# Reading a minibinder's interface with ribosomal protein uS8

Our target, small ribosomal subunit protein uS8, had this sequence: MVLTAGSVSSPKSHGKRFGELLWEPQRERLKVTHMTMTDPIADMLSRVRNASNAHHDVVSMPTSKLKANIAEILKQEGYIADYSVEGHELSLELKYNNRERSLSGLRRVSKPGLRVYAKSTELPQVLGGLGVAIISTSQGLLTDRQAQEKGVGGEVLAYVW

The starting design, a minibinder of 85 residues, had this one: GEGGDEPVSEEFKKIAREILNEMLEYEGGKPDFRALERILSKMKNKKLLAVAAEALRERIARERNPEDKRRLEELLRRVEEKLRQ

Computed backbone of the complex, before any changes:
């Protein structure tokens, strides 16, 4: 799939587009078995991780309710400075403290081929201090702490540290 | 219970180990000490602390940079201290 311009309004474009992933329809010579389009959350997390590792100020992607809700959690937990939605584009303002990333890493936990769930009683055990988990619950997206406080469990979407 | 003695499923121990390994083999294979210090300071569950101690011991055995090895050993000592509490 062709991504014609990762972020159109990216400030300080260095004139170098993302030369990372070779993406062509019907990739015979490069067999990537899972495309990010089938897991939009994994795509979001990869974009944020790559932008953070490159020390970019802003990362942009096509918006969705789920992605915006994830961005809200990242902002509330102090991992990003802000986010905004303009039209169809979600933009995250990345945060750095003394040149160090506020966001050290992200990992997609539950995947389409292998879902991971936690009951409300399991949440402290699962997360035991390893950053923040993002949980999809009947009450919406919650952090592990919020889900524990509300007594709900759900699907463990991602872990952030 | 409470206080970090709750059982942890093997599935979640594996997830925790994979995340710790990512922190230990950060960009260029160098440990992400800021992330490790932040996360391990918050870790209370003793089953997860045991996973962290094991991850640290294995990584220390492979570390060739003396300063990084010393920093990893310091982290391990703090984790082991929490395990004894």
């Amino acid at each position: 799939m062709v991504l014609t311009a990762g972020s159109v309004s990216s400030p300080k474009s260095h004139g170098k587009r993302f030369g990372e992933l070779l993406w062509e329809p019907q990739r015979e010579r490069l067999k990537v078995t899972h495309m990010t389009m089938t897991d939009p959350i994994a795509d979001m997390l990869s974009r944020v991780r790559n932008a953070s590792n490159a020390h970019h100020d802003v990362v942009s992607m096509p918006t969705s309710k789920l992605k915006a809700n994830i961005a809200e959690i990242l902002k509330q937990e102090g991992y990003i400075a802000d986010y905004s939605v303009e039209g169809h584009e979600l933009s995250l303002e990345l945060k750095y403290n003394n040149r160090e990333r506020s966001l050290s890493g992200l990992r997609r936990v539950s995947k389409p081929g292998l879902r991971v769930y936690a009951k409300s009683t399991e949440l402290p055990q699962v997360l035991g201090g390893l950053g923040v988990a993002i949980i999809s619950t009947s009450q919406g997206l919650l952090t592990d702490r919020q889900a524990q406080e509300k007594g709900v469990g759900g699907e463990v979407l991602a872990y952030v540290w | 219970g409470e206080g970090g003695d709750e059982p942890v499923s093997e599935e979640f121990k594996k997830i925790a180990r994979e995340i710790l390994n990512e922190m230990l083999e950060y960009e260029g294979g160098k440990p992400d000490f800021r992330a490790l210090e932040r996360i391990l300071s918050k870790m209370k569950n003793k089953k997860l602390l045991a996973v962290a101690a094991e991850a640290l011991r294995e990584r220390i055995a492979r570390e060739r940079n003396p300063e990084d090895k010393r920093r990893l050993e310091e982290l391990l000592r703090r984790v082991e201290e929490k395990l004894r509490q």

The site on the target spanned a loop from R99 to L103, strand residues including R107, Y159 and W161, a second loop from P124 to L130, and N53 on a helix. The binder approached it with its first two helices and the neighbouring loops. Every structure and every effect on binding here was computed, judged from a model's assessment of the predicted interface, and none was measured.

We will follow the variants in order, comparing each with the current lead, the best design up to that point.

## The polar edge at N53 and R101

Let's begin in the loop after the binder's first helix. There was reason to expect that E27→N made binding neither stronger nor weaker. E27 had only grazed the target's N53, and asparagine found no lasting partner, so there was probably little to lose. Elsewhere, the binder's E6 lost a hydrogen bond to the target's Q125, and its M43 came away from G128, at no evident cost. The starting design remained the current lead.

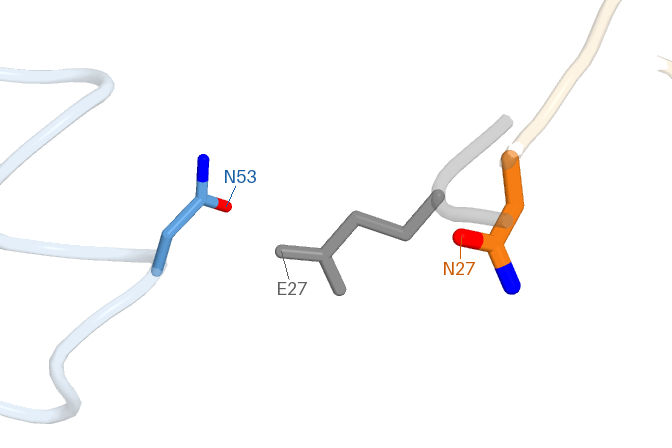
The E27→N edit near the target's N53, with the old side chain in gray, the new one in orange and target residues in blue. These views use one predicted model apiece and draw its polar contacts as dashes; only those that persist from model to model count as bonds in the text.

Next door, with Y26→N, predicted affinity held. You might have guessed otherwise, because Y26 had hydrogen-bonded to the target's N53 and R101 and rested against R101, whereas the shorter asparagine merely brushed that arginine. Apparently a convincing set of contacts could be dispensable. The lead kept its tyrosine.

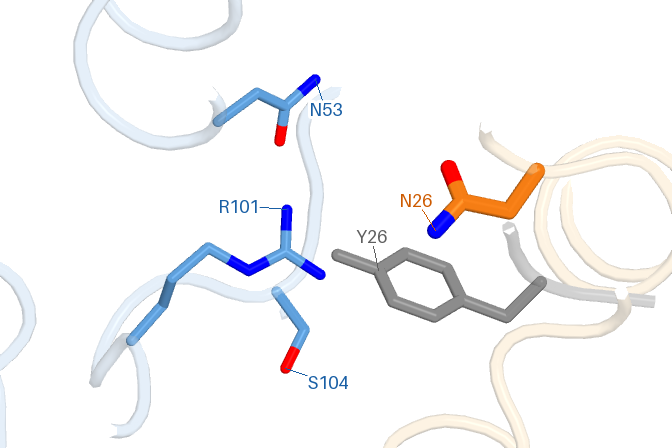
The Y26→N edit, shown with the target's N53, R101 and S104.

## Along L130, V126 and W161

Now move into the binder's first helix. Predicted binding by the A16→L variant trailed that of the current lead. Alanine had made only glancing contact with the target's L130, and with leucine the model could not settle on a reliable arrangement of the complex. The larger side chain may have lacked room, though we had no trustworthy structure in which to check. Alanine stayed.

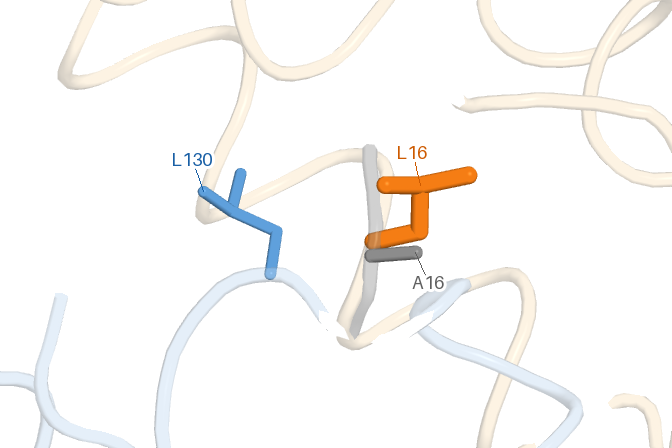
The A16→L edit beside the target's L130.

Engineered into the current lead, R38→H in the second helix loosened predicted binding. Arginine had lightly touched the target's S104 and W161, while histidine settled against L130. Meanwhile, the binder's E6 lost its bond to Q125 and M43 left G128. Those same losses had been harmless with E27→N, so the contacts did not really explain the decline. The edit was dropped.

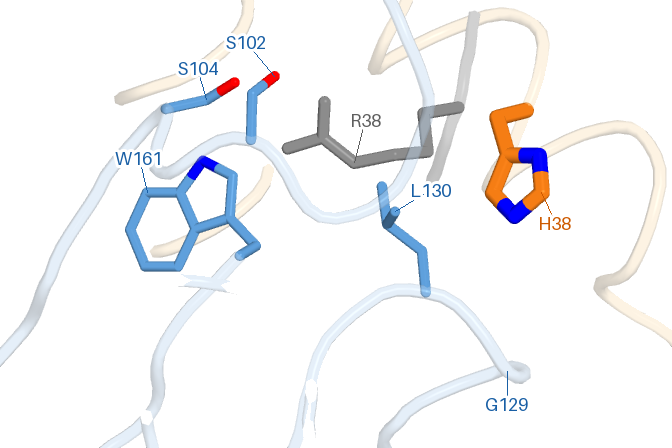
The R38→H edit among the target's S102, S104, G129, L130 and W161.

There was reason to expect that F12→L, in the first helix, made binding weaker. The phenylalanine ring had lain against the target's V116, A118 and V126. Leucine kept V126 but traded the other two for E122, the binder shifted, and its M43 lost touch with G128. Perhaps leucine covered that nonpolar patch less well and offered no polar bond in return. F12 was retained.

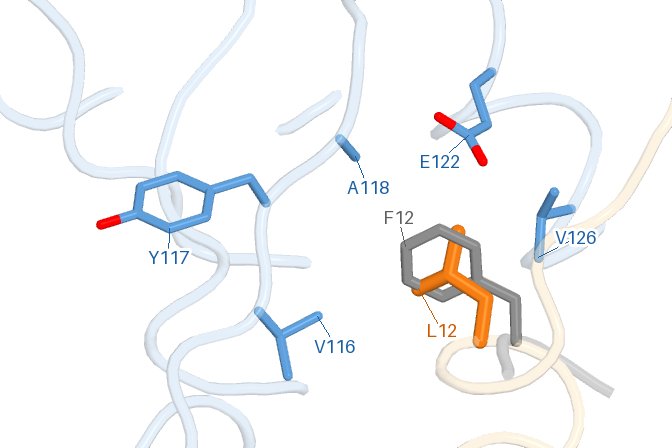
The F12→L edit, with the target's V116, Y117, A118, E122 and V126.

As a result of I19→L, predicted affinity decreased. I19, also on the first helix, had nestled against the target's R107, Y159 and W161, and the leucine variant yielded no dependable placement of the binder. These two side chains have the same size, but isoleucine branches right next to the backbone and leucine one carbon farther out. Shape may therefore have mattered, and isoleucine stayed.

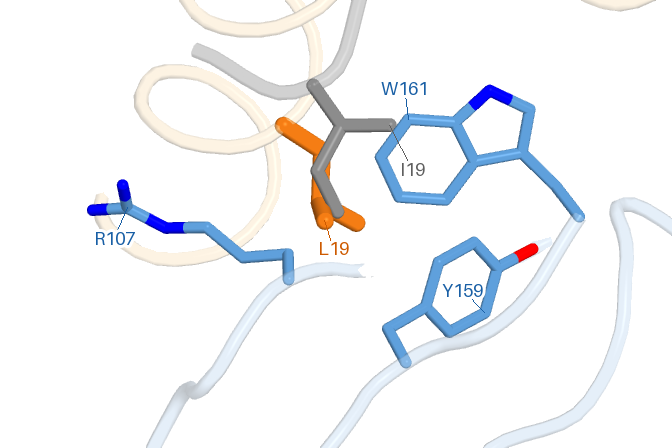
The I19→L edit facing the target's R107, Y159 and W161.

## R107 and the loop from Q125 to L130

Predicted binding by the E18→D variant resembled that of the current lead. From the first helix, glutamate had formed a salt bridge with the target's R107. Aspartate, one carbon shorter, still touched R107 but lost the bridge, and the binder's M43 again left G128. Since the binder's E22 also paired with R107 in the lead, the bridge from E18 may have been redundant. The lead was unchanged.

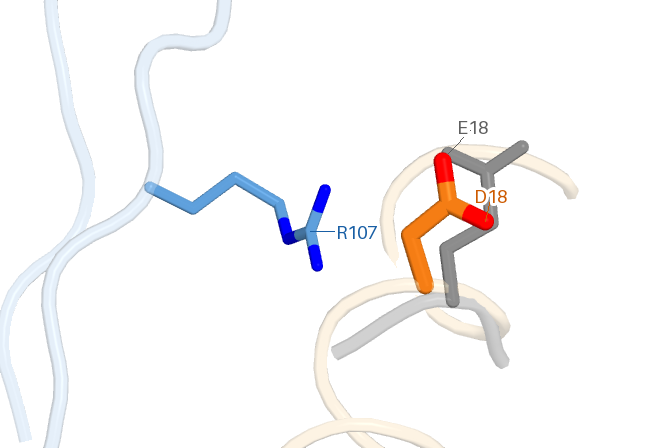
The E18→D edit next to the target's R107.

Introduced into the lead's second helix, I39→V preserved predicted binding. Isoleucine had touched the target's G129 and L130, and valine, smaller by one carbon, kept only L130. That remaining nonpolar contact seemed sufficient, but with no gain the edit was not carried forward.

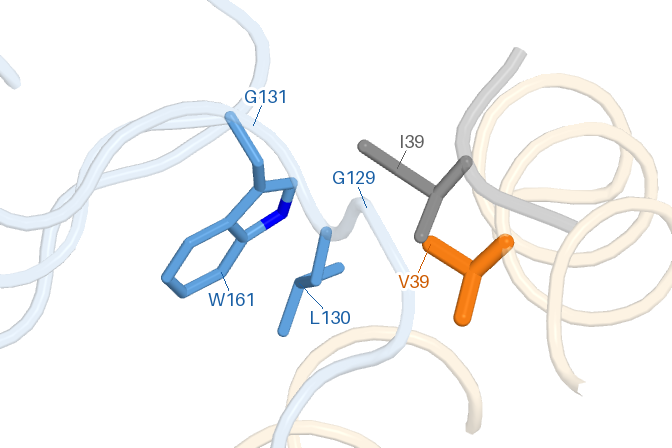
The I39→V edit, with the target's G129, L130, G131 and W161.

There was reason to expect that M43→Q, in the loop after the second helix, made binding stronger. Methionine had leaned on the target's G128 and L130, whereas glutamine hydrogen-bonded to the backbone of Q125. The binder's I19 and I39 both gained contact with L127, although E6 stopped resting on Q125.

Think about what a loop offers: backbone groups that often lack partners. An amide can satisfy them in a way methionine cannot, and that bond, along with the new packing around L127, plausibly explained the gain. This variant became the current lead.

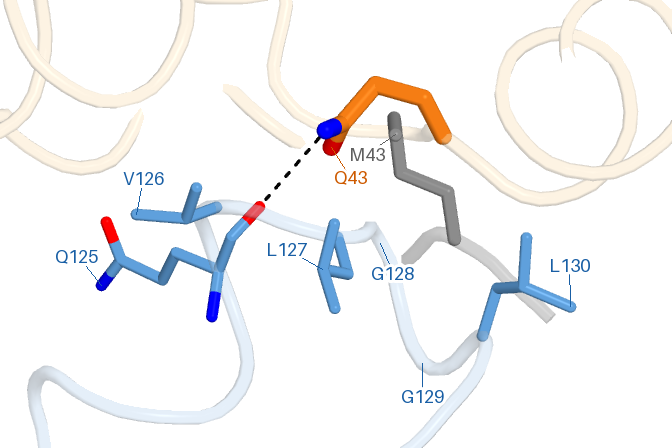
The M43→Q edit along the target's Q125, V126, L127, G128, G129 and L130.

## The first helix, from R107 across to Q125

As a result of E22→H, predicted affinity decreased. In the new lead, E22 had formed salt bridges with the target's R49 and R107 while lying against W161. Histidine kept the tryptophan contact but neither bridge, and a new contact between the binder's F12 and the target's V156 did not compensate. Losing a negative charge beside arginines was the likely cost, so glutamate stayed.

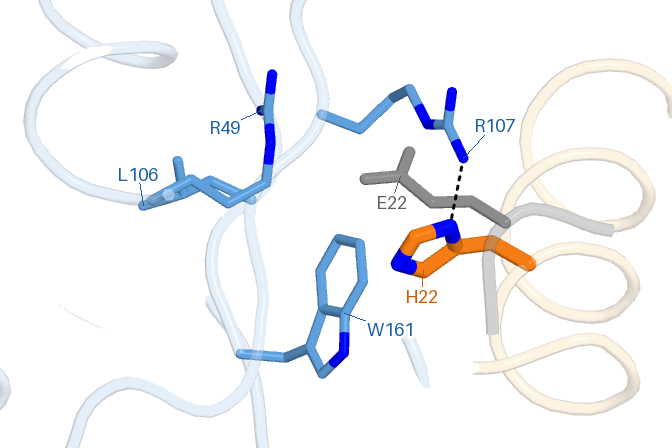
The E22→H edit, shown with the target's R49, L106, R107 and W161.

Then A16→L came round again, now alongside Q43, and its predicted binding trailed that of the current lead. This time we had a structure to read. Leucine pressed against the target's V126, which alanine had only skimmed, and the binder's Q43 gained a bond to the V126 backbone, but Y26 lost its packing on R101. Added bulk might have disturbed how the helix sat, which would fit both attempts. Alanine was kept.

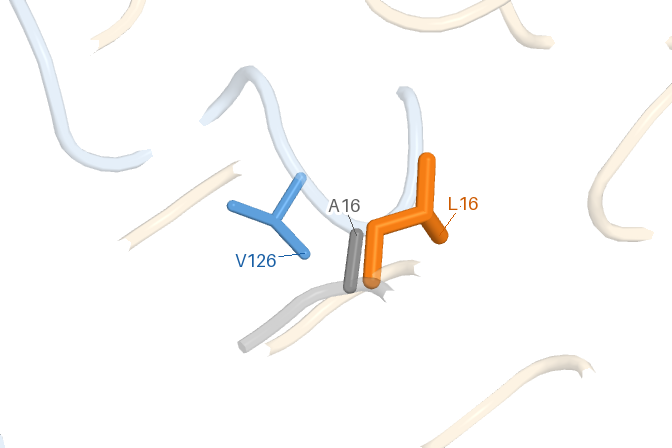
The A16→L edit beside the target's V126.

Engineered into the current lead, F12→N tightened predicted binding by a large margin. In this background, phenylalanine's packing had been limited to the target's A118. Asparagine instead lay against Q125 and hydrogen-bonded to its backbone, and the whole binder shifted. The binder's Q43 now bonded to the backbone of L127 and touched L130, while L48, on the third helix, reached L127. In exchange, I19 left R107 and Y159, and M23 left W161.

Recall that leucine here had also moved the binder, with a poorer predicted result. Simply removing the ring was therefore unlikely to be the explanation. The amide's grip on the loop backbone seemed the better one, though the two edits were tested in different backgrounds. This variant took over as the current lead.

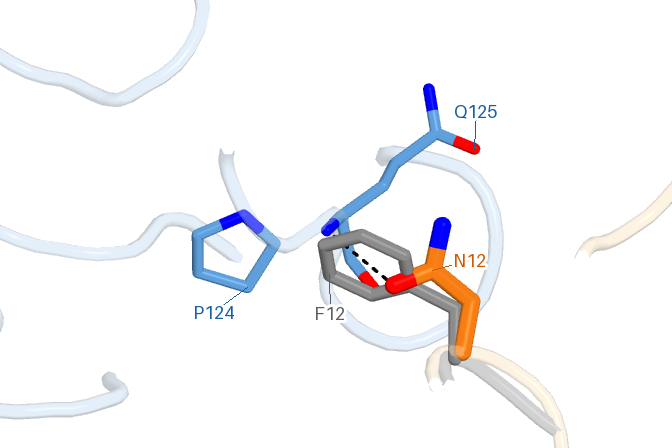
The F12→N edit near the target's P124 and Q125, with the old binder laid onto the new pose.

## The R99 loop and the surface around W161

There was reason to expect that R34→Q, in the second helix, left binding neither stronger nor weaker. Arginine had hydrogen-bonded to the backbone of the target's R99 and rested on E100. Glutamine kept both contacts and added bonds to R101, including its backbone. Positive charge seemed unnecessary here, and the extra bonds brought no evident benefit. The lead kept R34.

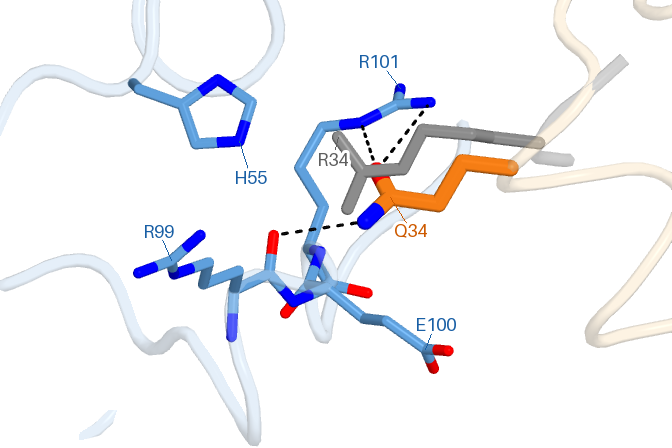
The R34→Q edit among the target's H55, R99, E100 and R101.

With I19→T, predicted affinity held. Threonine touched the target's L127 and W161 just as isoleucine had, while the binder's I15 gained V126 and M23 regained W161. Threonine shares isoleucine's branching next to the backbone, which might explain why it was tolerated when leucine was not, although the binder had moved in between. The edit was not adopted.

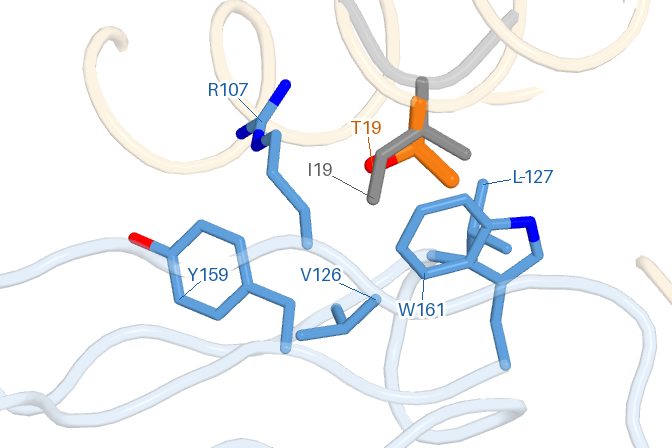
The I19→T edit, with the target's R107, V126, L127, Y159 and W161.

Predicted binding by the E22→D variant resembled that of the current lead. Aspartate kept the salt bridge to the target's R107 but gave up W161, and the binder's I19 picked up Y159. Compare histidine, which had kept the tryptophan and lost the bridges: charge appeared to matter more than packing at this position. Glutamate remained.

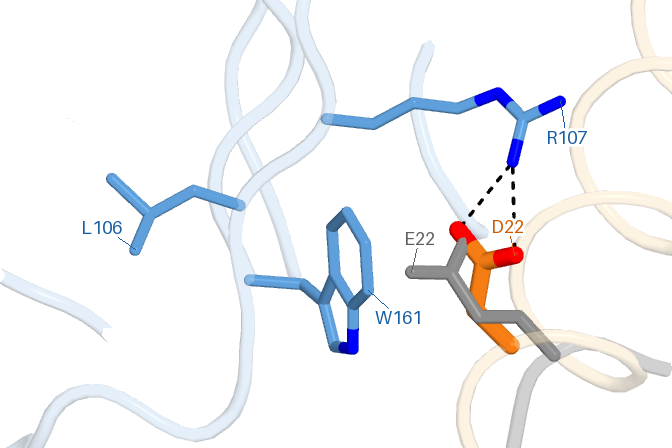
The E22→D edit facing the target's L106, R107 and W161.

## What this target wants

The best design overall carried F12→N/M43→Q. Its interface was predicted with confidence, and its computed binding was far better than that of the starting design.

Here is its sequence: GEGGDEPVSEENKKIAREILNEMLEYEGGKPDFRALERILSKQKNKKLLAVAAEALRERIARERNPEDKRRLEELLRRVEEKLRQ

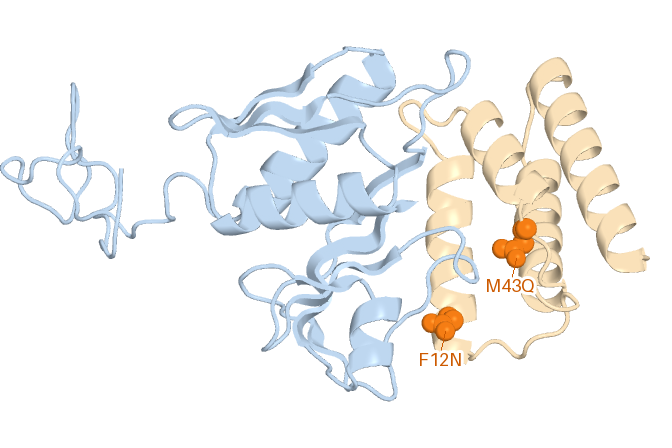
The whole final complex, with the target in pale blue, the binder in pale orange and the side chains that differ from the start as orange spheres.

So what should you take away? Above all, the predictions favored amide side chains at binder positions 12 and 43, bonding to the target's backbone at Q125 and L127. Around those bonds, the binder's I19, I39 and L48 gathered on the target's L127, while K42 and Q43 covered L130.

The predictions also favored an acid at binder position 22 to meet the target's R107, a side chain branched next to the backbone at 19, a small residue at 16, and arginine over histidine at 38. Binder positions 18, 26, 27, 34 and 39 tolerated the edits tried. The choices to avoid, on this computed evidence, were leucine at 12, 16 or 19 and histidine at 22 or 38.